Redesigning a minibinder against a NifU-like protein

The target was a NifU-like protein from Planctomycetia.

Target sequence: MRAYWSRFPQRTTTSYEADMPNEEEIYQEHILDHYEDPFHRGHLDGATHAHEEKNPLCGDIVRIELELDDEGKIRDCYFQGDGCVISQASASMLLEEMYGKTVQEAMSYRAEDMLELFGAKLTPNRQKCCLLGWKTLQQAVHSPVK

Starting binder: VSLLRRILERRARRMRRAGREQGDTRPAEEFARLVAEARNDAELARIYAYFRRQGYFERYLRPQ

Co-folded model of the target and the binder:
Amino acid sequence: MRAYWSRFPQRTTTSYEADMPNEEEIYQEHILDHYEDPFHRGHLDGATHAHEEKNPLCGDIVRIELELDDEGKIRDCYFQGDGCVISQASASMLLEEMYGKTVQEAMSYRAEDMLELFGAKLTPNRQKCCLLGWKTLQQAVHSPVK
Amino acid sequence: VSLLRRILERRARRMRRAGREQGDTRPAEEFARLVAEARNDAELARIYAYFRRQGYFERYLRPQ
Repeated sequence: MRAYWSRFPQRTTTSYEADMPNEEEIYQEHILDHYEDPFHRGHLDGATHAHEEKNPLCGDIVRIELELDDEGKIRDCYFQGDGCVISQASASMLLEEMYGKTVQEAMSYRAEDMLELFGAKLTPNRQKCCLLGWKTLQQAVHSPVK
Repeated sequence: VSLLRRILERRARRMRRAGREQGDTRPAEEFARLVAEARNDAELARIYAYFRRQGYFERYLRPQ
């Protein structure tokens, strides 16, 4: 059975250890996946809330649009932006995580949670790039569109 | 749910989408099944490495 063959690596570690990617390699490919195939990049027709932030150090920009319902659920969310791979990929990861969650869940999401969601190790300056979308989201939930 | 599991589950969804477009979802379904059955991150990493080495990710997730 194909499933049995695919489970071969579980029986011993020595026969395939040279082929194992380290976690960092997997995280880097995940970042590129989100950069190249982002979650909901674009404009959200019918957005109820929106906010845009700029990273003053590098000029990266992330705008988030939310559709919140009367019960405080994020029914839909989109982002737009301009900047480095880190700021764009992290915005994609964050919105994919927040889709369908409540505003309360979004507000309780801390900066540390965002860094953990991103996965890859970052210098302090790159952490600010990673947190740009997170900061934008925290403001967007309080920013009704007119 | 661990970050590695979230990563692989997203990748499974992308492979299913590409498989439907290409008319063959069997590798994506096998990947998704193995990820769901994995008990820890070490098993998840082995599944990932196997599918990467066999070229399934390149075939379904990257323009060629």

Every statement about binding here rests on a computed assessment of a modelled interface, so neither the structures nor the outcomes were measured.

1. The binder replacements L4->F/L34->Q left predicted affinity about where it was. In the binder's first helix, phenylalanine rested against the target's I26 just as leucine had. Position 34, in the second helix, had no lasting contact with the target as either leucine or glutamine. Elsewhere, binder R52 lost its salt bridge to target E29. The starting design remained the incumbent.

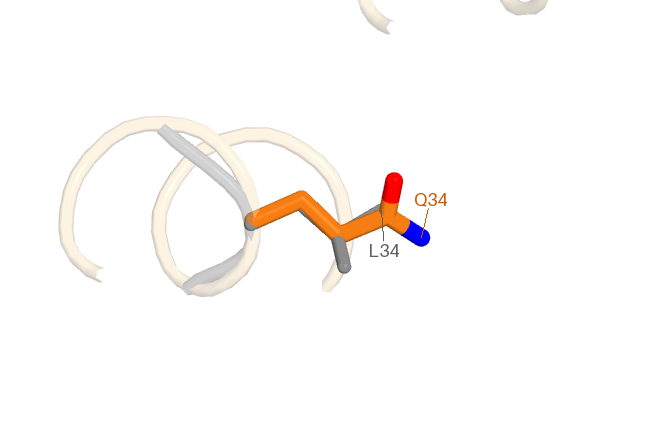
Binder L34->Q, with the old binder laid onto the new pose and no target residue near enough to draw; close-ups show old side chains in gray, new ones in orange and target residues in blue. Throughout, dashed lines are the polar contacts of just the one model drawn; the text goes by what most predictions agree on, which may be fewer bonds.

2. On its own, L4->F ranked level with the incumbent and was not kept. The ring again met target I26, suggesting that a larger hydrophobic group added little to what leucine supplied. Binder Y48 and R52 lost their polar links to target E29, while R52 found a hydrogen bond to the backbone of target D19.

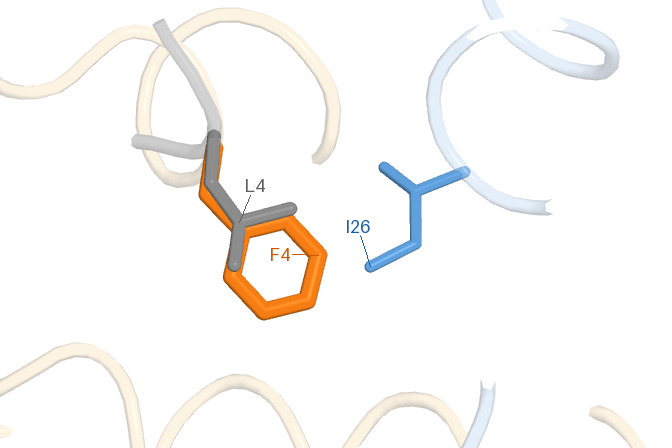
Binder L4->F beside target I26.

3. L3->W/A49->L made no appreciable difference to the prediction. In the first helix, L3 had touched target Y27, and tryptophan reached E23 and I26 as well. In the third helix, leucine added target D19 to alanine's contacts with M20 and P21. However, binder I7 lost target Y27, and binder R46 lost target Y16 and M20. The bulkier side chains may simply have traded some contacts for others, and the incumbent stayed.

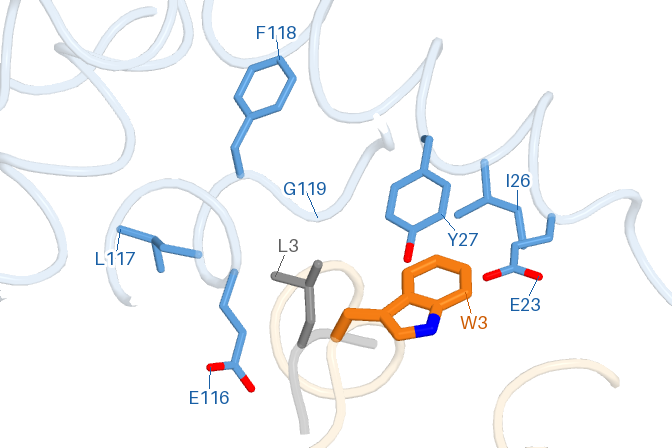
Binder L3->W with target E23, I26, Y27 and the stretch from E116 to G119.

4. With E43->R/A45->G, predicted affinity held steady and the incumbent stood. Both positions lay in the binder's third helix. Residue 43 had no persistent target contact with either charge, and glycine, like alanine, only grazed target M20 and P21. Binder R46 lost its contact with target Y16, apparently at little cost.

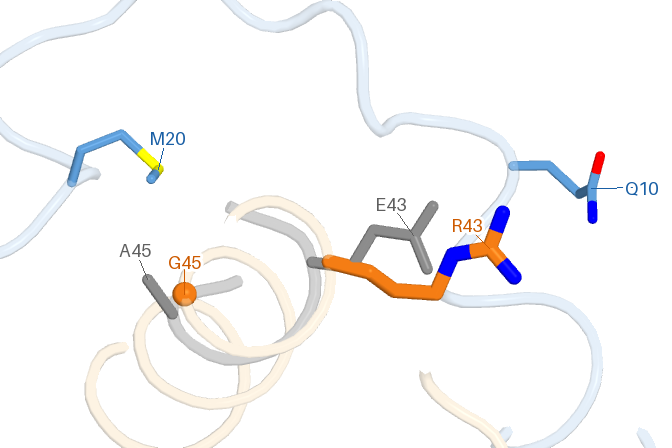
Binder E43->R/A45->G with target Q10 and M20.

5. R6->K/R10->L came out behind in the prediction and was dropped. In the incumbent's first helix, R6 formed a salt bridge with target E97. Binder R10 paired with target E96, lay against H34, and hydrogen-bonded to H34 and the backbone of D37. The variant could not be placed reliably, so its contacts were unknown. Leucine cannot supply arginine's charge or side-chain hydrogen bonds, making position 10 the likelier cause, though the shorter lysine at 6 could have contributed.

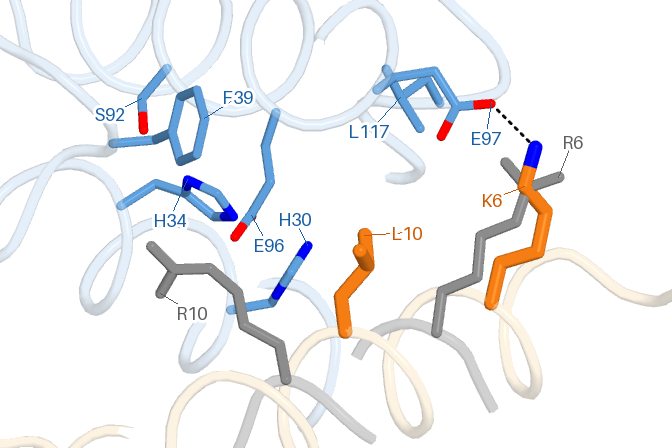
Binder R6->K/R10->L with target residues including H30, H34, E96 and E97.

6. L3->I/L4->T/R14->K, all in the first helix, ranked alongside the incumbent and did not displace it. Isoleucine preserved the contact with target Y27, whereas the small, polar threonine no longer held on to target I26. Binder R14 had formed salt bridges with target D33 and D37, and lysine kept only D37. The design seemed to tolerate some trimming here, at least with a positive charge still at 14.

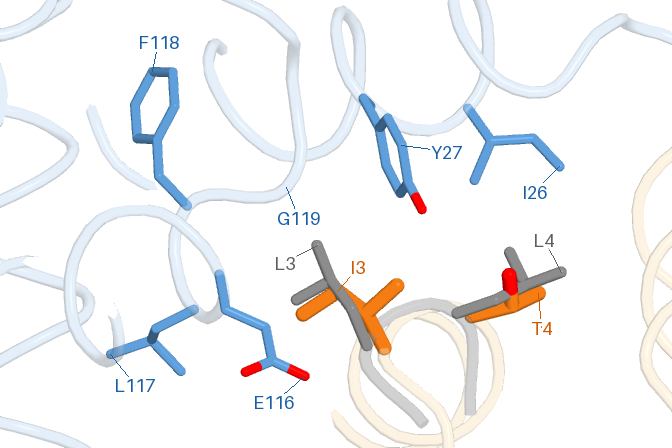
Binder L3->I/L4->T with target I26, Y27 and the stretch from E116 to G119.

7. Predicted affinity rose with R53->E, which became the incumbent. In the binder's third helix, arginine had only brushed target D19, and glutamate made no consistent target contact. Binder R46 also lost target Y16. The gain belonged to this single charge reversal, but the contacts did not explain it.

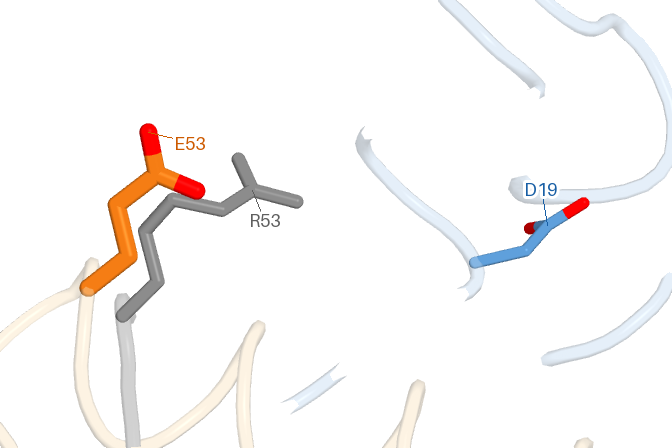
Binder R53->E near target D19.

8. R11->F/Y48->W neither raised nor lowered predicted affinity appreciably, and was set aside. In the binder's first helix, R11 had formed salt bridges with target E29 and D33, and phenylalanine lay against the same residues without a charge. In the third helix, tryptophan kept tyrosine's contact with target I26 and added E29. Binder R10 picked up a salt bridge to D33, which may have helped offset those lost at 11.

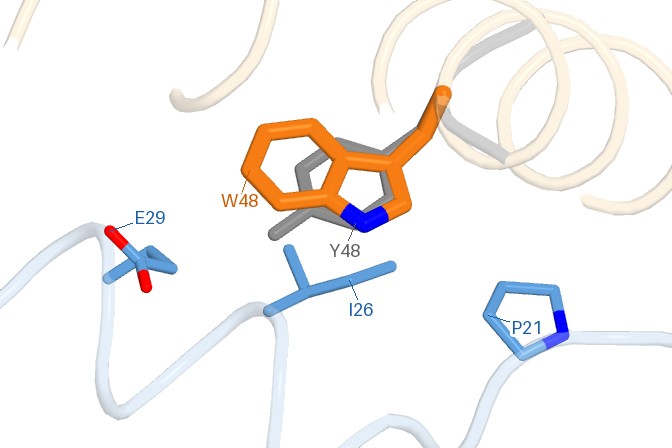
Binder Y48->W with target P21, I26 and E29, the old binder laid onto the new pose.

9. A42->E/A45->F/R46->E ranked higher, and all three replacements in the third helix were carried forward. Position 42 stayed clear of the target. Where A45 had scarcely reached target P21, phenylalanine settled against M20, N22 and I26. R46 had only skimmed target Y4 and F8, while glutamate sat against Y4 and W5. Binder R10 also gained packing against target E96. Filling the space beside position 45 was a plausible source of the gain, since a ring buries far more surface than a methyl group, but no replacement was tested alone.

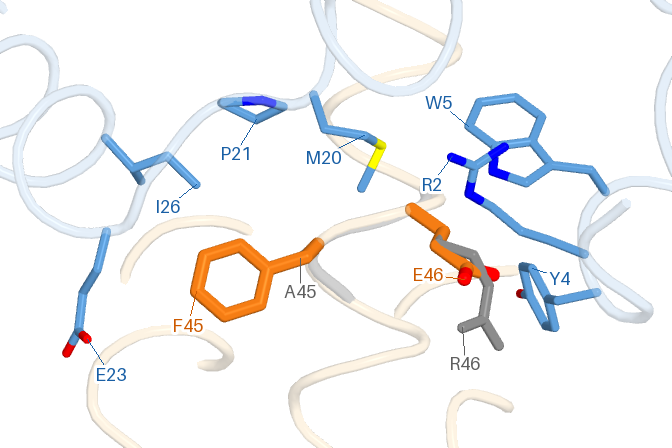
Binder A45->F/R46->E with target residues including Y4, W5, M20, P21 and I26, the old binder laid onto the new pose.

10. Predicted affinity was much higher with L4->K/Y48->W, and this design took over as incumbent. Binder K4 kept leucine's contact with target I26 and added a salt bridge to E23 and a hydrogen bond to Y27. Lysine suits such a spot because its carbon chain can cover a hydrophobic neighbor while its tip reaches polar groups. Binder W48 retained tyrosine's contacts with target P21 and I26 and its hydrogen bond to E29, and also spread over E25 and E29. These gains evidently outweighed some losses, including binder R13's salt bridge to target E96. Tryptophan had brought no net gain in round 8, which hinted at a role for lysine, but the companion replacement and the incumbent were different then.

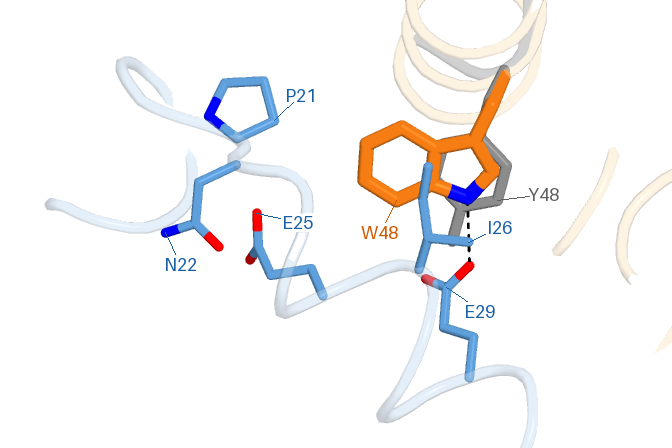
Binder Y48->W among target P21, N22, E25, I26 and E29.

11. R11->L/M15->F came out ahead in the prediction and became the incumbent. In the first helix, leucine gave up arginine's salt bridges with target E29 and D33 but still leaned on E29, while neither residue at 15 engaged the target consistently. As in round 8, binder R10 gained a salt bridge to D33, so removing the neighboring arginine may have freed that partner. Binder L3 also reached target H30, although binder I7 lost target I26 and binder R14 lost its salt bridge to target D37. The credit could not be divided between the replacements.

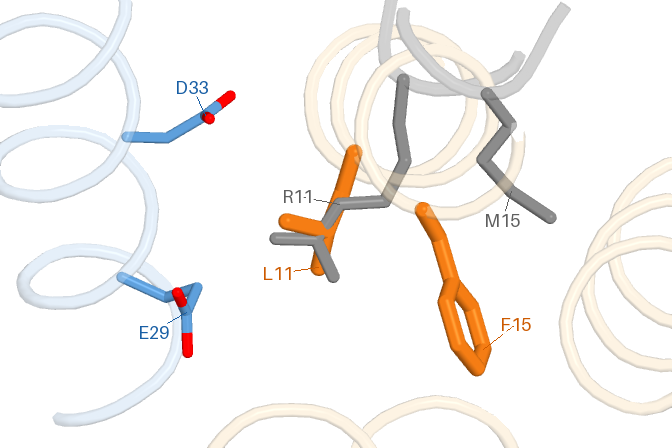
Binder R11->L/M15->F with target E29 and D33.

12. Predicted affinity fell sharply with I7->F/R10->Y, and the incumbent stayed. The binder adopted a different pose. Its I7 had sat against target Y27 and H30, but F7 lay by M20, P21 and I26. Binder Y10 moved onto target I26, Y27 and H30, abandoning arginine's network with D33, H34, D37 and E96. The first helix had probably lost an anchor, although the extra bulk at 7 could also have dislodged it.

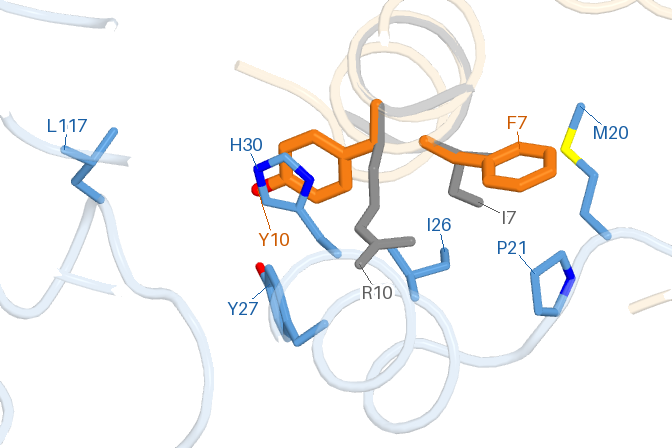
Binder I7->F/R10->Y with target M20, P21, I26, Y27, H30 and L117, the old binder laid onto the new pose.

13. R17->H/I47->V/F57->Y ranked far lower and was discarded. In the binder's first helix, the shorter, mostly neutral histidine lost arginine's salt bridge to target D37. Valine in the third helix still touched target Y4, as isoleucine had. In the fourth helix, tyrosine turned a glancing contact with target E29 into packing and a hydrogen bond. Binder R10 also lost its hydrogen bond to target H34. A weakened grip around H34 and D37 was one possible explanation, though the replacements were not separated.

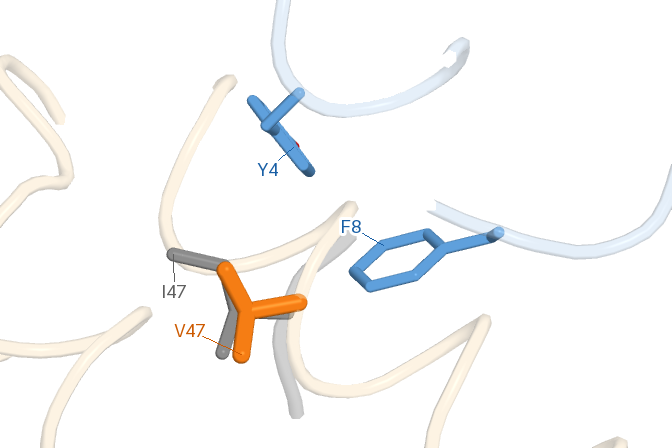
Binder I47->V with target Y4 and F8.

14. With E46->M/A49->F/R52->N, all in the third helix, predicted affinity was lower and the incumbent held. Methionine touched target M1, Y4 and W5 but lacked glutamate's hydrogen bond to the Y4 backbone. Phenylalanine met the same target W5 and P21 that alanine had. Asparagine lost arginine's salt bridge to target E25 and its contact with P21, and hardly reached E29. Binder W48 slipped off P21 too. Added hydrophobic bulk apparently did not make up for the lost polar links and looser hold on P21.

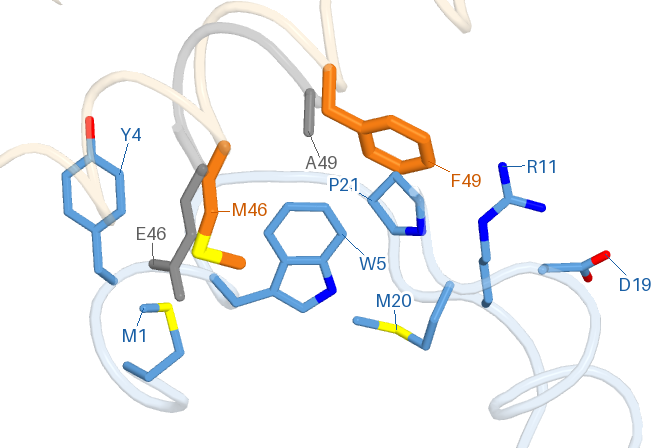
Binder E46->M/A49->F with target residues including M1, Y4, W5 and P21.

15. I7->Y/R17->Q/I47->T finished well behind in the prediction and was not kept. Tyrosine retained target H30 but traded Y27 for I26, E29 and D33, while binder L11 lost target E29. Neutral glutamine dropped the salt bridge to target D37. Threonine left target Y4 for F8 and a hydrogen bond to target R7. Rounds 12 and 13 had also altered these positions with large predicted losses, which cast suspicion on each without isolating any.

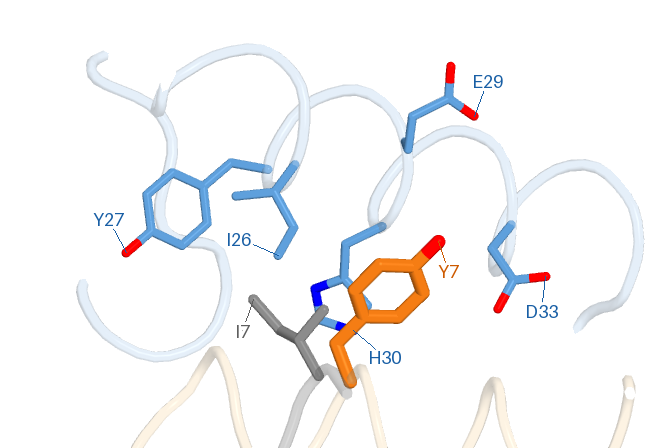
Binder I7->Y with target I26, Y27, E29, H30 and D33.

16. R14->Y/I47->F/A49->K lowered predicted affinity steeply, leaving the incumbent in place. The pose shifted. Binder Y14 still lay against target D37 but could not replace arginine's salt bridges to D33 and E36, and binder R10 lost its bridge to D33 too. Binder F47 came away from target Y4, and K49 exchanged target W5 for M20 while keeping P21. Losing the charge at 14, which lysine had preserved in round 6, may have mattered, as may the loosened hold on the target's aromatic residues.

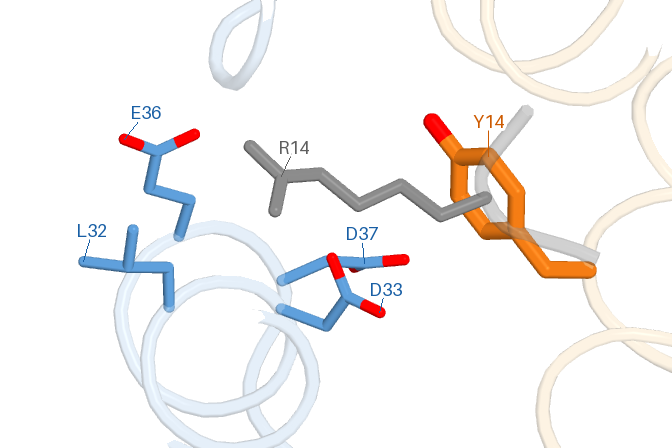
Binder R14->Y with target L32, D33, E36 and D37.

17. R10->H/R14->D/R62->E ranked far below the incumbent and was rejected. No dependable pose emerged. In the incumbent, binder R10 had paired with target D33 and E96, and binder R14 with target D33 and E36. R62, in the binder's terminal loop, had paired with target E29 and E36 and touched L32. Removing these positive charges and bringing in negative ones probably turned attraction to this acidic surface into repulsion.

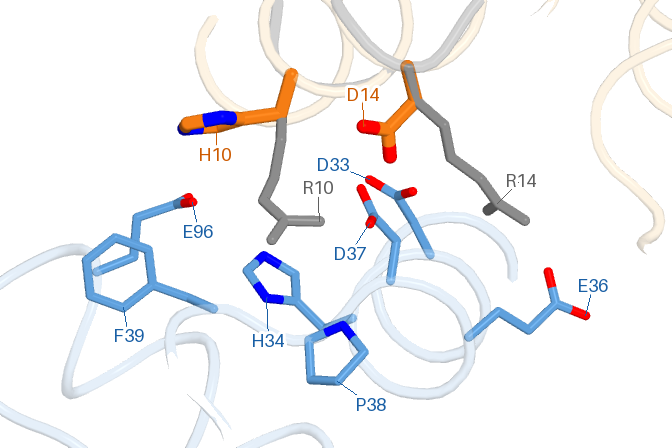
Binder R10->H/R14->D with target residues including D33, H34, E36, D37 and E96, the variant laid onto the earlier design's pose.

The best design was the one from round 11, carrying L4->K/R11->L/M15->F/A42->E/A45->F/R46->E/Y48->W/R53->E. It ranked far higher than the starting binder in predicted affinity, and its interface was modelled with confidence.

Final binder: VSLKRRILERLARRFRRAGREQGDTRPAEEFARLVAEARNDEELFEIWAYFREQGYFERYLRPQ

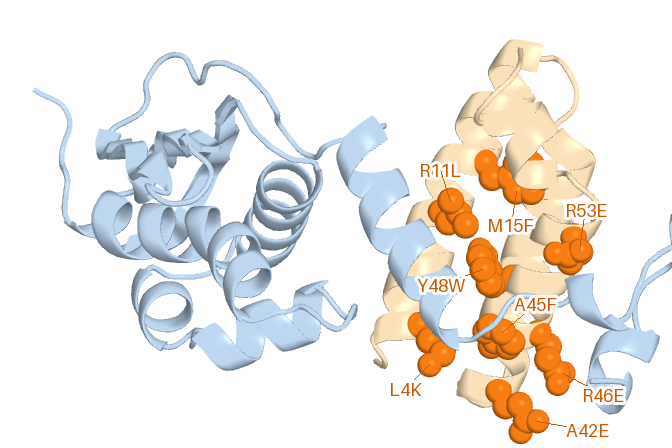
The whole final complex, with the target in pale blue, the binder in pale orange and side chains that differ from the start as orange spheres.

Against this target, the predictions favored long, positively charged side chains facing its acidic residues. On the binder, that meant K4 for target E23, R6 for E97, R10 for D33 and E96, R14 for D33 and E36, R17 for D37, R52 for E25, and R62 for E29 and E36. R10 looked especially important, since every variant that replaced it ranked lower and lost or changed the pose. Positive charge was not needed everywhere: the best design had leucine at 11 and glutamate at 46 and 53, the last despite lying near target D19.

The predictions also favored fitted hydrophobic contacts. Binder L3, I7 and L8 covered target I26, Y27 and H30, while the large rings of F45 and W48 lay along the stretch from target P21 to E29. Binder I47, A49 and Y50 met the target's aromatic Y4, W5 and F8. The changes to avoid were removing the positive charge at binder positions 10, 14, 17, 52 or 62, putting an aromatic ring at 7, and replacing I47. Each was tested only alongside other replacements, so these warnings remained inferences from the predictions.